# Designing a minibinder against a bacterial HD domain-containing protein

The target is a bacterial HD domain-containing protein.

Target sequence: MNQQQIISNLENYVRNIHSGDSSGHDWYHIDRVRNLAVYIARKEKADEFIVECAALVHDVIDDKLHT

Starting binder sequence: PELEIEVLEEAAKLLERLGIIESPEQALQALYVLFKVFVEEGEDLSPEEREEAREEGKELYARLEEMFPDFFEESRRRGRRSRFEELFERYIDQ

Predicted starting complex, target first:
Amino acid sequence: MNQQQIISNLENYVRNIHSGDSSGHDWYHIDRVRNLAVYIARKEKADEFIVECAALVHDVIDDKLHT
Amino acid sequence: PELEIEVLEEAAKLLERLGIIESPEQALQALYVLFKVFVEEGEDLSPEEREEAREEGKELYARLEEMFPDFFEESRRRGRRSRFEELFERYIDQ
Repeated sequence: MNQQQIISNLENYVRNIHSGDSSGHDWYHIDRVRNLAVYIARKEKADEFIVECAALVHDVIDDKLHT
Repeated sequence: PELEIEVLEEAAKLLERLGIIESPEQALQALYVLFKVFVEEGEDLSPEEREEAREEGKELYARLEEMFPDFFEESRRRGRRSRFEELFERYIDQ
């Protein structure tokens, strides 16, 4: 169980979903949310790994709800 | 734009199914931080929009309590509240 590998896999999955499509949930938005979430997690001493995972997957679910 | 608490709740449930979230504390931290991101990302929010986000935060916290009732009951009963319980409650109460 490698946290960095999990993050990379989630990032690649999410990025591939949006790489050829700008239908309302682009990678730039996800990347911004993820980076801000990790920054806040660091400041608050929260679990950065869990927070980063949550930020990455929230957009996948939102994309399904947004249509 | 309105905060979509169902999306955040479903994200926590997905991570729990994947074995990434293994404790109620991890879910609490993830949802607290993400909720804070959505409020701060909307830094141009009117006072009315900020109040609406706060009310949705209260509902999100209630959903966390429903997801992990034993955790929150034990935490309050023993007086060992997580710092993030206090932070989240204070944040949505402001």

Every structure and outcome here comes from computed predictions rather than measurements.

## Variant 1

The reference, meaning the best design so far, is initially the starting binder. Leu14→Ala shortens a helix 1 residue grazing target Val57 and Ile61; Phe84→Asp replaces a helix 5 ring resting on target Glu44, Lys45 and Ala46. Scoring the pair suggests much poorer binding, so the reference stays.

Binder Asp84 finds no steady partner, and binder Glu41 loses its salt bridge to target Arg32. A carboxylate probably substitutes poorly for the ring, especially near another acid.

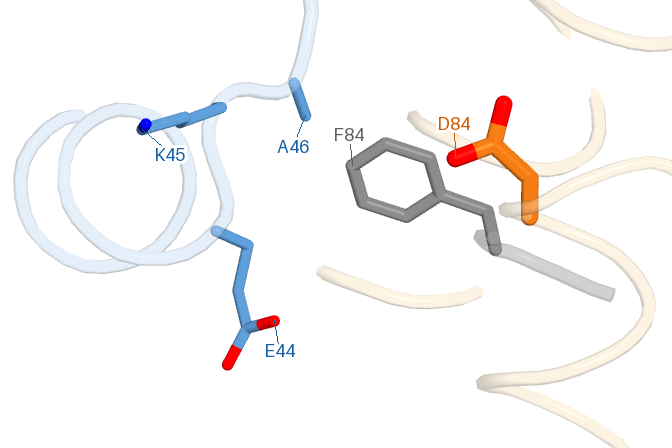
Phe84→Asp beside target Glu44, Lys45 and Ala46, with the old side chain gray, the new one orange and target residues blue. Throughout, dashed lines are the polar contacts of just the one model drawn; only those that persist from model to model count as bonds in the text.

## Variant 2

Glu4→Arg reverses a loop charge near target Asp62, and Val7→Thr alters a helix 1 residue against target Ile61, Asp62 and Leu65. Predicted binding is neither helped nor hurt, and neither mutation is kept.

Binder Arg4 has no stable contact. Thr7 keeps target Ile61 and hydrogen-bonds to the backbone of target His58, perhaps offsetting lost packing.

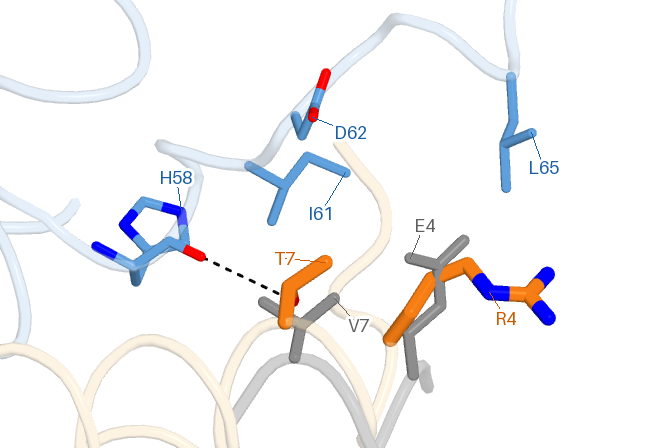
Val7→Thr and Glu4→Arg with target His58, Ile61, Asp62 and Leu65.

## Variant 3

Ile21→Trp enlarges a loop residue against target Ile50, while Glu41→Ala removes helix 2's salt bridge to target Arg32. Should the binder carry both, its predicted affinity falls sharply, so both are dropped.

Binder Trp21 still meets target Ile50, but Ala41 only brushes target Leu36. The missing charge pair or the added bulk could be responsible.

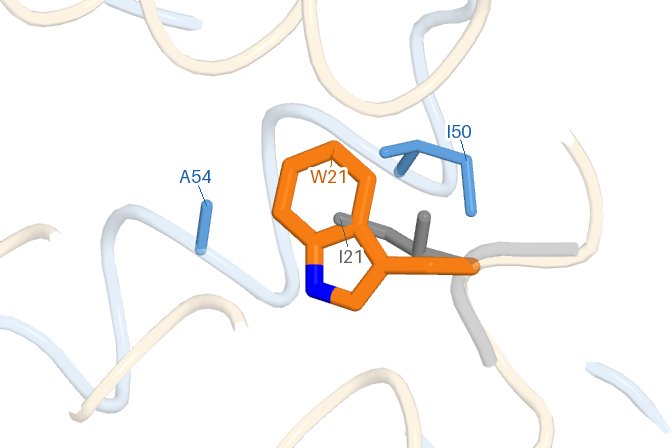
Ile21→Trp with target Ile50 and Ala54.

## Variant 4

Ile21→Phe changes the same contact with target Ile50. Glu40→Ser and Leu87→Phe replace residues that skim target Ile40 and Glu44, respectively. Scoring suggests far weaker binding, and the reference stands.

The binder cannot be placed reliably, so contacts offer no explanation. Both aromatics at binder position 21 accompany losses, hinting at limited room.

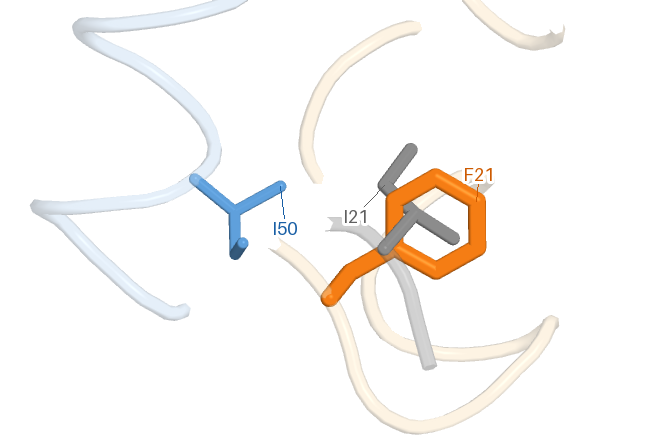
Ile21→Phe with target Ile50.

## Variant 5

Leu8→Arg and Phe38→Trp change residues touching target His58, the former only lightly. Glu40→Tyr changes one grazing target Ile40. Evaluated together, they hurt predicted binding badly and are discarded.

Binder Arg8 and Tyr40 make no lasting contacts, Trp38 only skims target Val33 and His58, and binder Glu41 loses its salt bridge. These larger side chains may fit poorly.

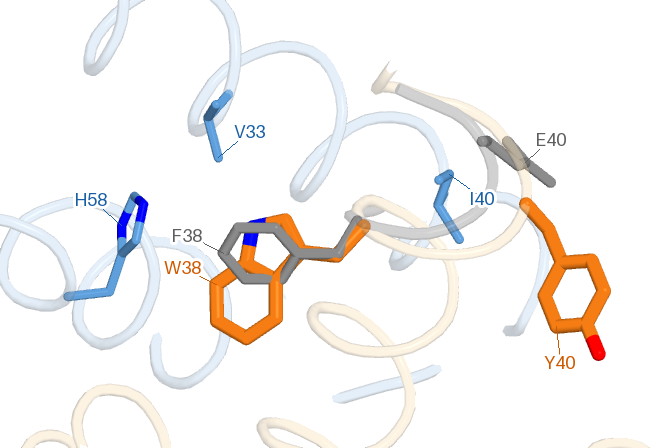
Phe38→Trp and Glu40→Tyr with target Val33, Ile40 and His58.

## Variant 6

Leu14→Trp enlarges a light contact with target Val57 and Ile61. Leu15→Met replaces a residue against target Cys53, Ala54 and Val57, and Gln29→Ser shortens one touching target Ala46 and hydrogen-bonding to the Asp47 backbone. With all three, affinity is expected to drop steeply; none is retained.

The modelled arrangement is too uncertain to interpret, though disturbing two established contacts at once is plausibly costly.

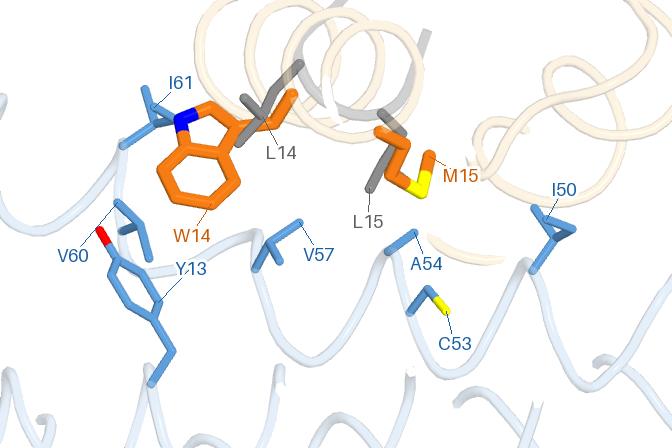
Leu15→Met and Leu14→Trp near target Cys53, Ala54, Val57 and Ile61.

## Variant 7

Glu10→Phe changes a residue against target Ile61, Ala11→Phe one grazing target Val57, His58 and Ile61, and Glu40→Ile one grazing target Ile40. Scoring suggests poorer binding, so the reference remains.

Both rings reach target Ile61, while binder Ile40 has no steady partner. Binder Leu15 loses target Cys53 and Val57, and binder Glu41 loses its salt bridge. The rings may gain contact by displacing helix 1.

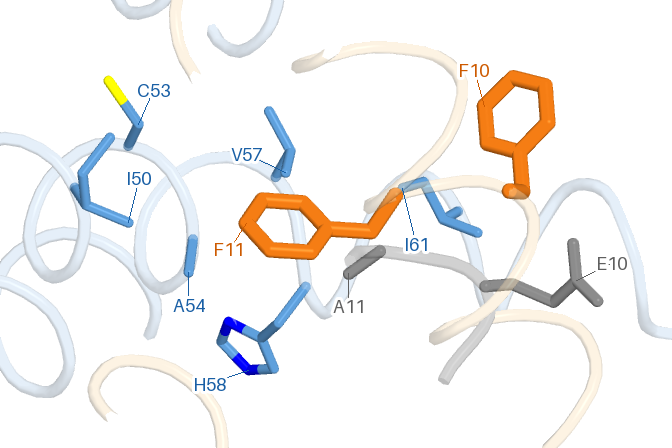
Ala11→Phe and Glu10→Phe near target Val57, His58 and Ile61.

## Variant 8

Val37→Glu puts an acid in helix 2 against target Leu36 and Ala37. Arg83→Lys alters a helix 5 residue that holds target Glu44 by a salt bridge and a backbone hydrogen bond. Binding is predicted to be essentially unaffected, and neither is adopted.

Binder Glu37 adds packing on target Val33 and Ile40 and a hydrogen bond to the target Ala37 backbone. Lys83 keeps only its hydrogen bond. Gains and losses may cancel.

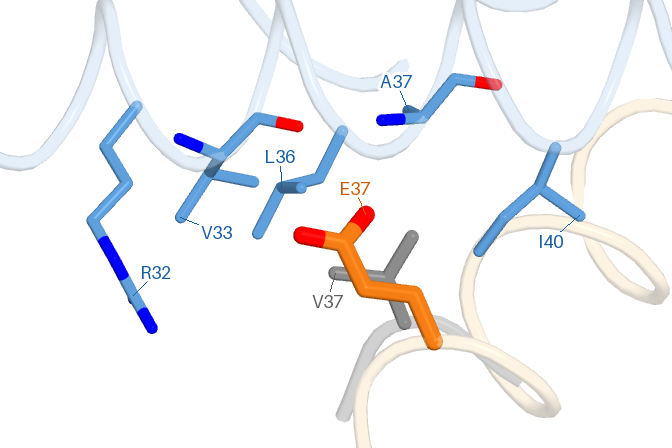
Val37→Glu with target Val33, Leu36, Ala37 and Ile40.

## Variant 9

Phe38→Gln removes the ring on target His58, Phe84→Pro the ring on target Glu44, Lys45 and Ala46, and Glu40→Ala a faint contact with target Ile40. Should the binder carry these, its computed affinity falls greatly, and they are rejected.

Binder Gln38 and Pro84 lack stable contacts, and binder Arg83 loses its backbone hydrogen bond. Besides the lost aromatic packing, proline may distort helix 5.

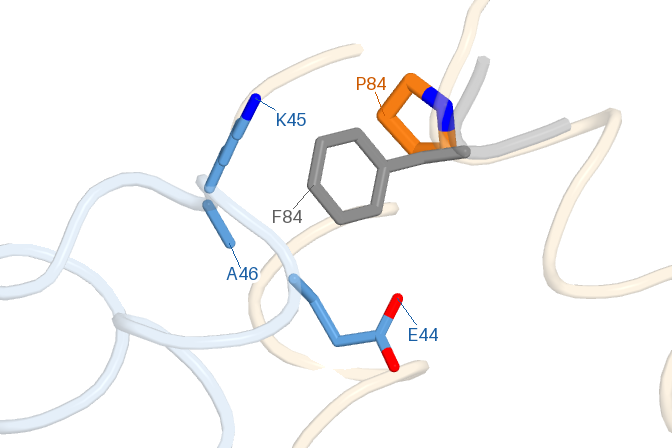
Phe84→Pro with target Glu44, Lys45 and Ala46.

## Variant 10

Glu41→Leu replaces the partner of target Arg32, and Phe84→Ile the ring on target Glu44, Lys45 and Ala46. Scoring suggests much weaker binding, leaving the reference unchanged.

Binder Leu41 settles on target Leu36 but cannot pair with a charge, and Ile84 makes no steady contact. Hydrophobicity alone seems insufficient for at least one of these sites.

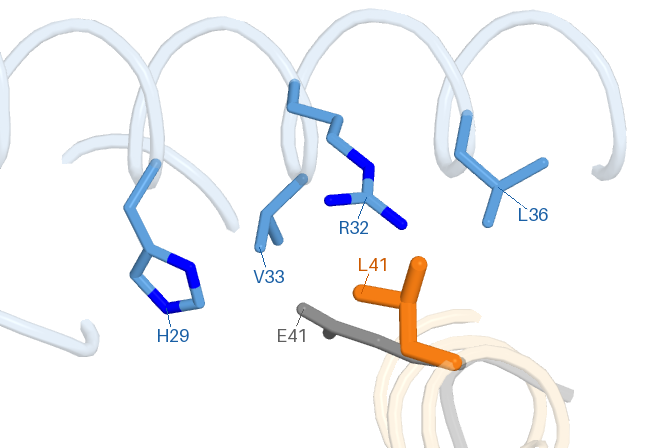
Glu41→Leu with target His29, Arg32, Val33 and Leu36.

## Variant 11

Glu16→Met changes a helix 1 residue with no steady target contact, and Val37→Ala trims one against target Leu36 and Ala37. Evaluated together, they help predicted binding, and this variant becomes the reference.

Binder Ala37 keeps both contacts, while Met16 gains none. Binder Leu8 now packs against target His58, and Leu14 against target Val57 and Ile61. The smaller side chain may let the helices seat better, although an indirect effect of Met16 is possible.

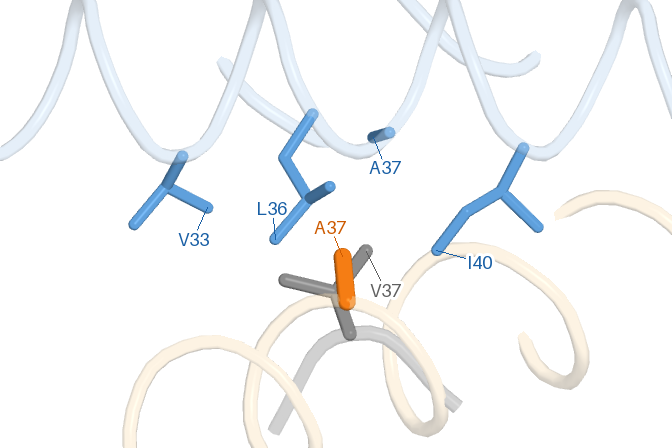
Val37→Ala with target Val33, Leu36, Ala37 and Ile40.

## Variant 12

Glu4→Asp shortens a residue near target Asp62 that now touches and hydrogen-bonds to target His66. Leu15→Phe enlarges the contact with target Cys53, Ala54 and Val57. With both, predicted affinity falls sharply, so neither is kept.

Binder Asp4 loses target His66 but stays near the like-charged Asp62. Phe15 keeps its partners, yet binder Glu10, Ala11 and Leu14 each lose a contact, suggesting that helix 1 shifts.

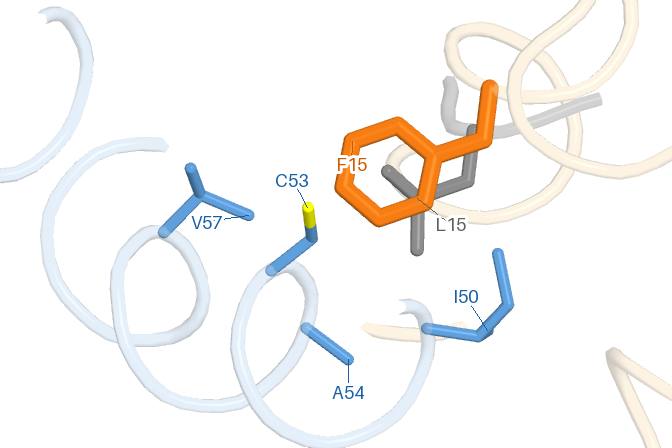
Leu15→Phe with target Ile50, Cys53, Ala54 and Val57.

## Variant 13

Glu4→Phe replaces the partner of target His66, and Glu43→Asn changes a loop residue grazing target Arg32. Scoring suggests poorer binding, and the reference holds.

Neither new residue makes a lasting contact, and binder Leu8 and Ala11 leave target His58. Losing the hydrogen bond, or the acid near target Arg32, may explain the decline.

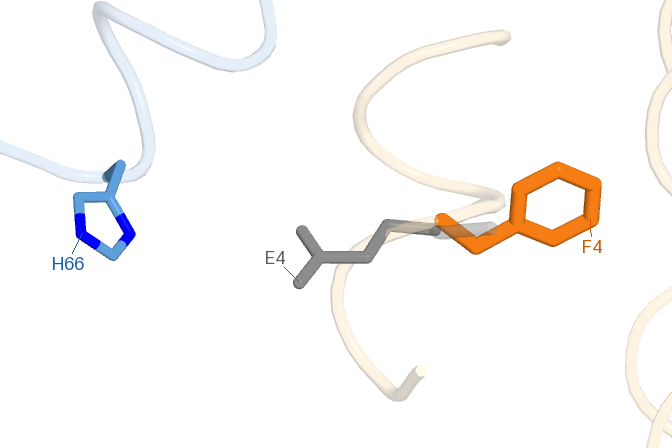
Glu4→Phe with target His66.

## Variant 14

Glu4→Arg again changes the partner of target His66, while Phe38→Tyr adds a hydroxyl to the ring against target Val33 and His58. The pair hurts predicted binding and is set aside.

Binder Arg4 hydrogen-bonds to target His66, and Tyr38 to target His29 and His58. These contacts do not explain the loss; stripping water from the hydroxyl might cost more than its bonds repay.

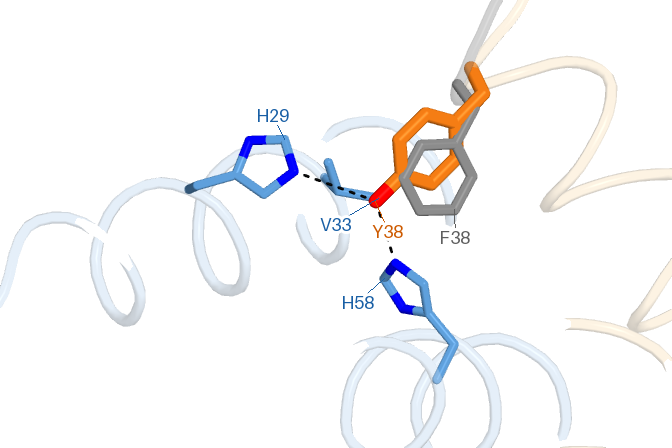
Phe38→Tyr with target His29, Val33 and His58.

## Variant 15

Val7→Glu changes a residue against target His58, Ile61 and Asp62. Ala11→Phe enlarges one against target His58, and Glu40→His replaces one skimming target Leu36 and Ile40. Should the binder carry all three, its expected affinity drops greatly; the reference stays.

Binder Glu7 sits against target Asp62, where repulsion is likely. Phe11 spreads onto target Val57 and Ile61, but binder Glu4 and Leu8 lose their histidine partners. Binder His40 remains peripheral.

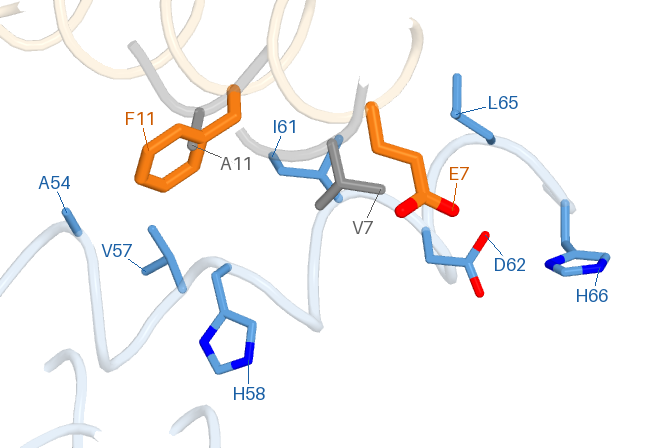
Val7→Glu and Ala11→Phe near target Val57, His58, Ile61 and Asp62.

## Variant 16

Glu41→Arg reverses the charge of a residue now hydrogen-bonded to target His29, and Phe84→Val removes the ring on target Glu44 and Ala46. Scoring suggests far poorer binding, and both are dropped.

Binder Arg41 only brushes target Leu36, and Val84 has no stable partner. A positive charge probably suits the neighborhood of target Arg32 poorly, and valine may lack the ring's reach.

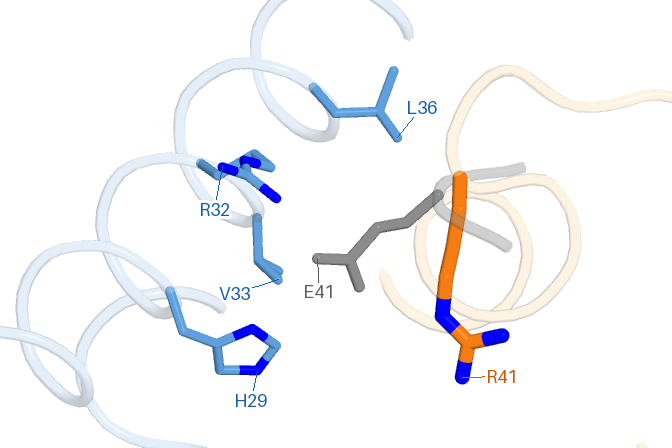
Glu41→Arg with target His29, Arg32, Val33 and Leu36.

## Variant 17

Glu10→Ser shortens a residue against target Ile61, and Ala37→Lys lengthens one against target Leu36 and Ala37. Evaluation predicts that they hurt binding, so neither is carried forward.

Binder Ser10 keeps its contact. Lys37 lies on target Val33, Leu36 and Ile40, while binder Tyr32 and Glu41 lose hydrogen bonds. Since glutamate was tolerated at position 37, positive charge near target Arg32 may matter more than length.

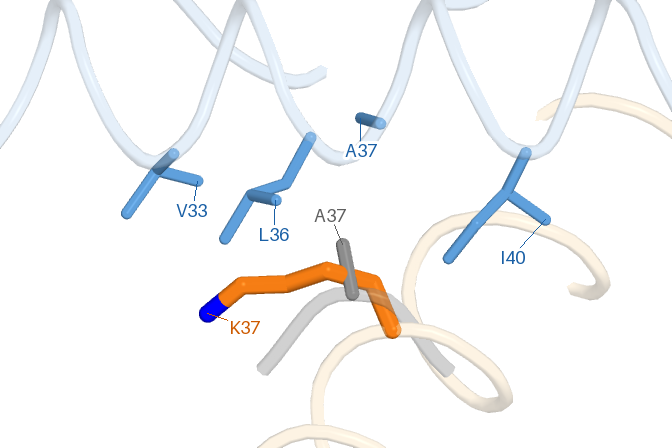
Ala37→Lys with target Val33, Leu36, Ala37 and Ile40.

## Variant 18

Leu8→Thr changes a helix 1 residue against target His58. Lys36→Arg alters a helix 2 residue that touches target Ile40 and forms a salt bridge with target Glu44, and Leu87→Arg replaces a helix 5 residue grazing that same glutamate. With all three, predicted affinity rises, and this variant becomes the reference.

Binder Thr8 adds a hydrogen bond to target His58, Arg36 preserves both contacts, and Arg87 adds a salt bridge to target Glu44. The new polar pairings plausibly outweigh some lost packing on target Ile61, though no mutation is tested alone.

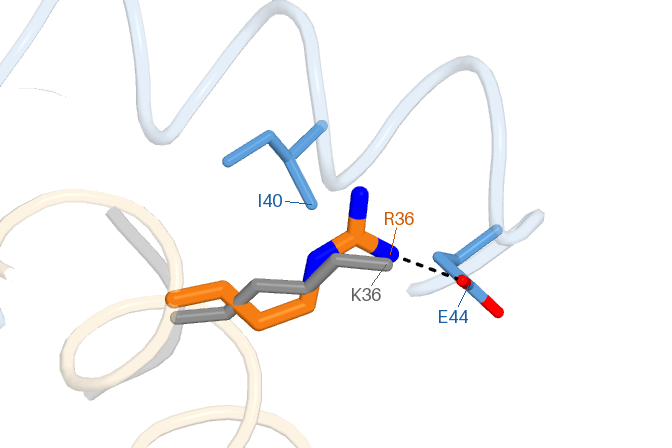
Lys36→Arg with target Ile40 and Glu44.

## What the predictions favor

Variant 18 is the best design, carrying Leu8→Thr, Glu16→Met, Lys36→Arg, Val37→Ala and Leu87→Arg. Its interface is modelled confidently, and it is predicted to bind far better than the starting binder.

Final binder sequence: PELEIEVTEEAAKLLMRLGIIESPEQALQALYVLFRAFVEEGEDLSPEEREEAREEGKELYARLEEMFPDFFEESRRRGRRSRFEERFERYIDQ

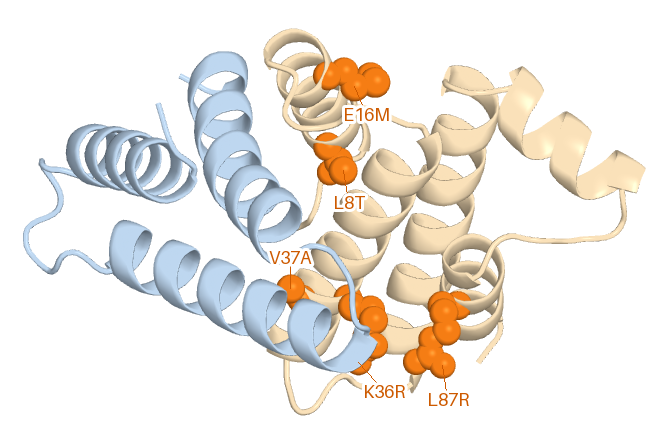
The final complex, with the target pale blue, the binder pale orange and side chains that differ from the start as orange spheres.

Because mutations come in groups, preferences at single positions are inferences. The predictions favor an aliphatic core: binder Leu15, Ile20, Ile21, Val33 and Leu34 cover the target's helical surface from Ala37 to Val57. Small side chains suit binder positions 11 and 37, and phenylalanine suits position 38, against target Val33 and His58, and position 84, against target Glu44 and Ala46.

Around this core, they favor matched polar groups. Binder Arg36, Arg87 and Tyr32 engage target Glu44, and Arg83 its backbone. Binder Glu41 and Glu43 face target His29 and Arg32, while Thr8 and Glu4 hydrogen-bond to target His58 and His66.

On the binder, the predictions argue against aromatics at 11, 15 and 21, an acid at 7, lysine at 37, and any tested replacement of Phe38, Glu41 or Phe84.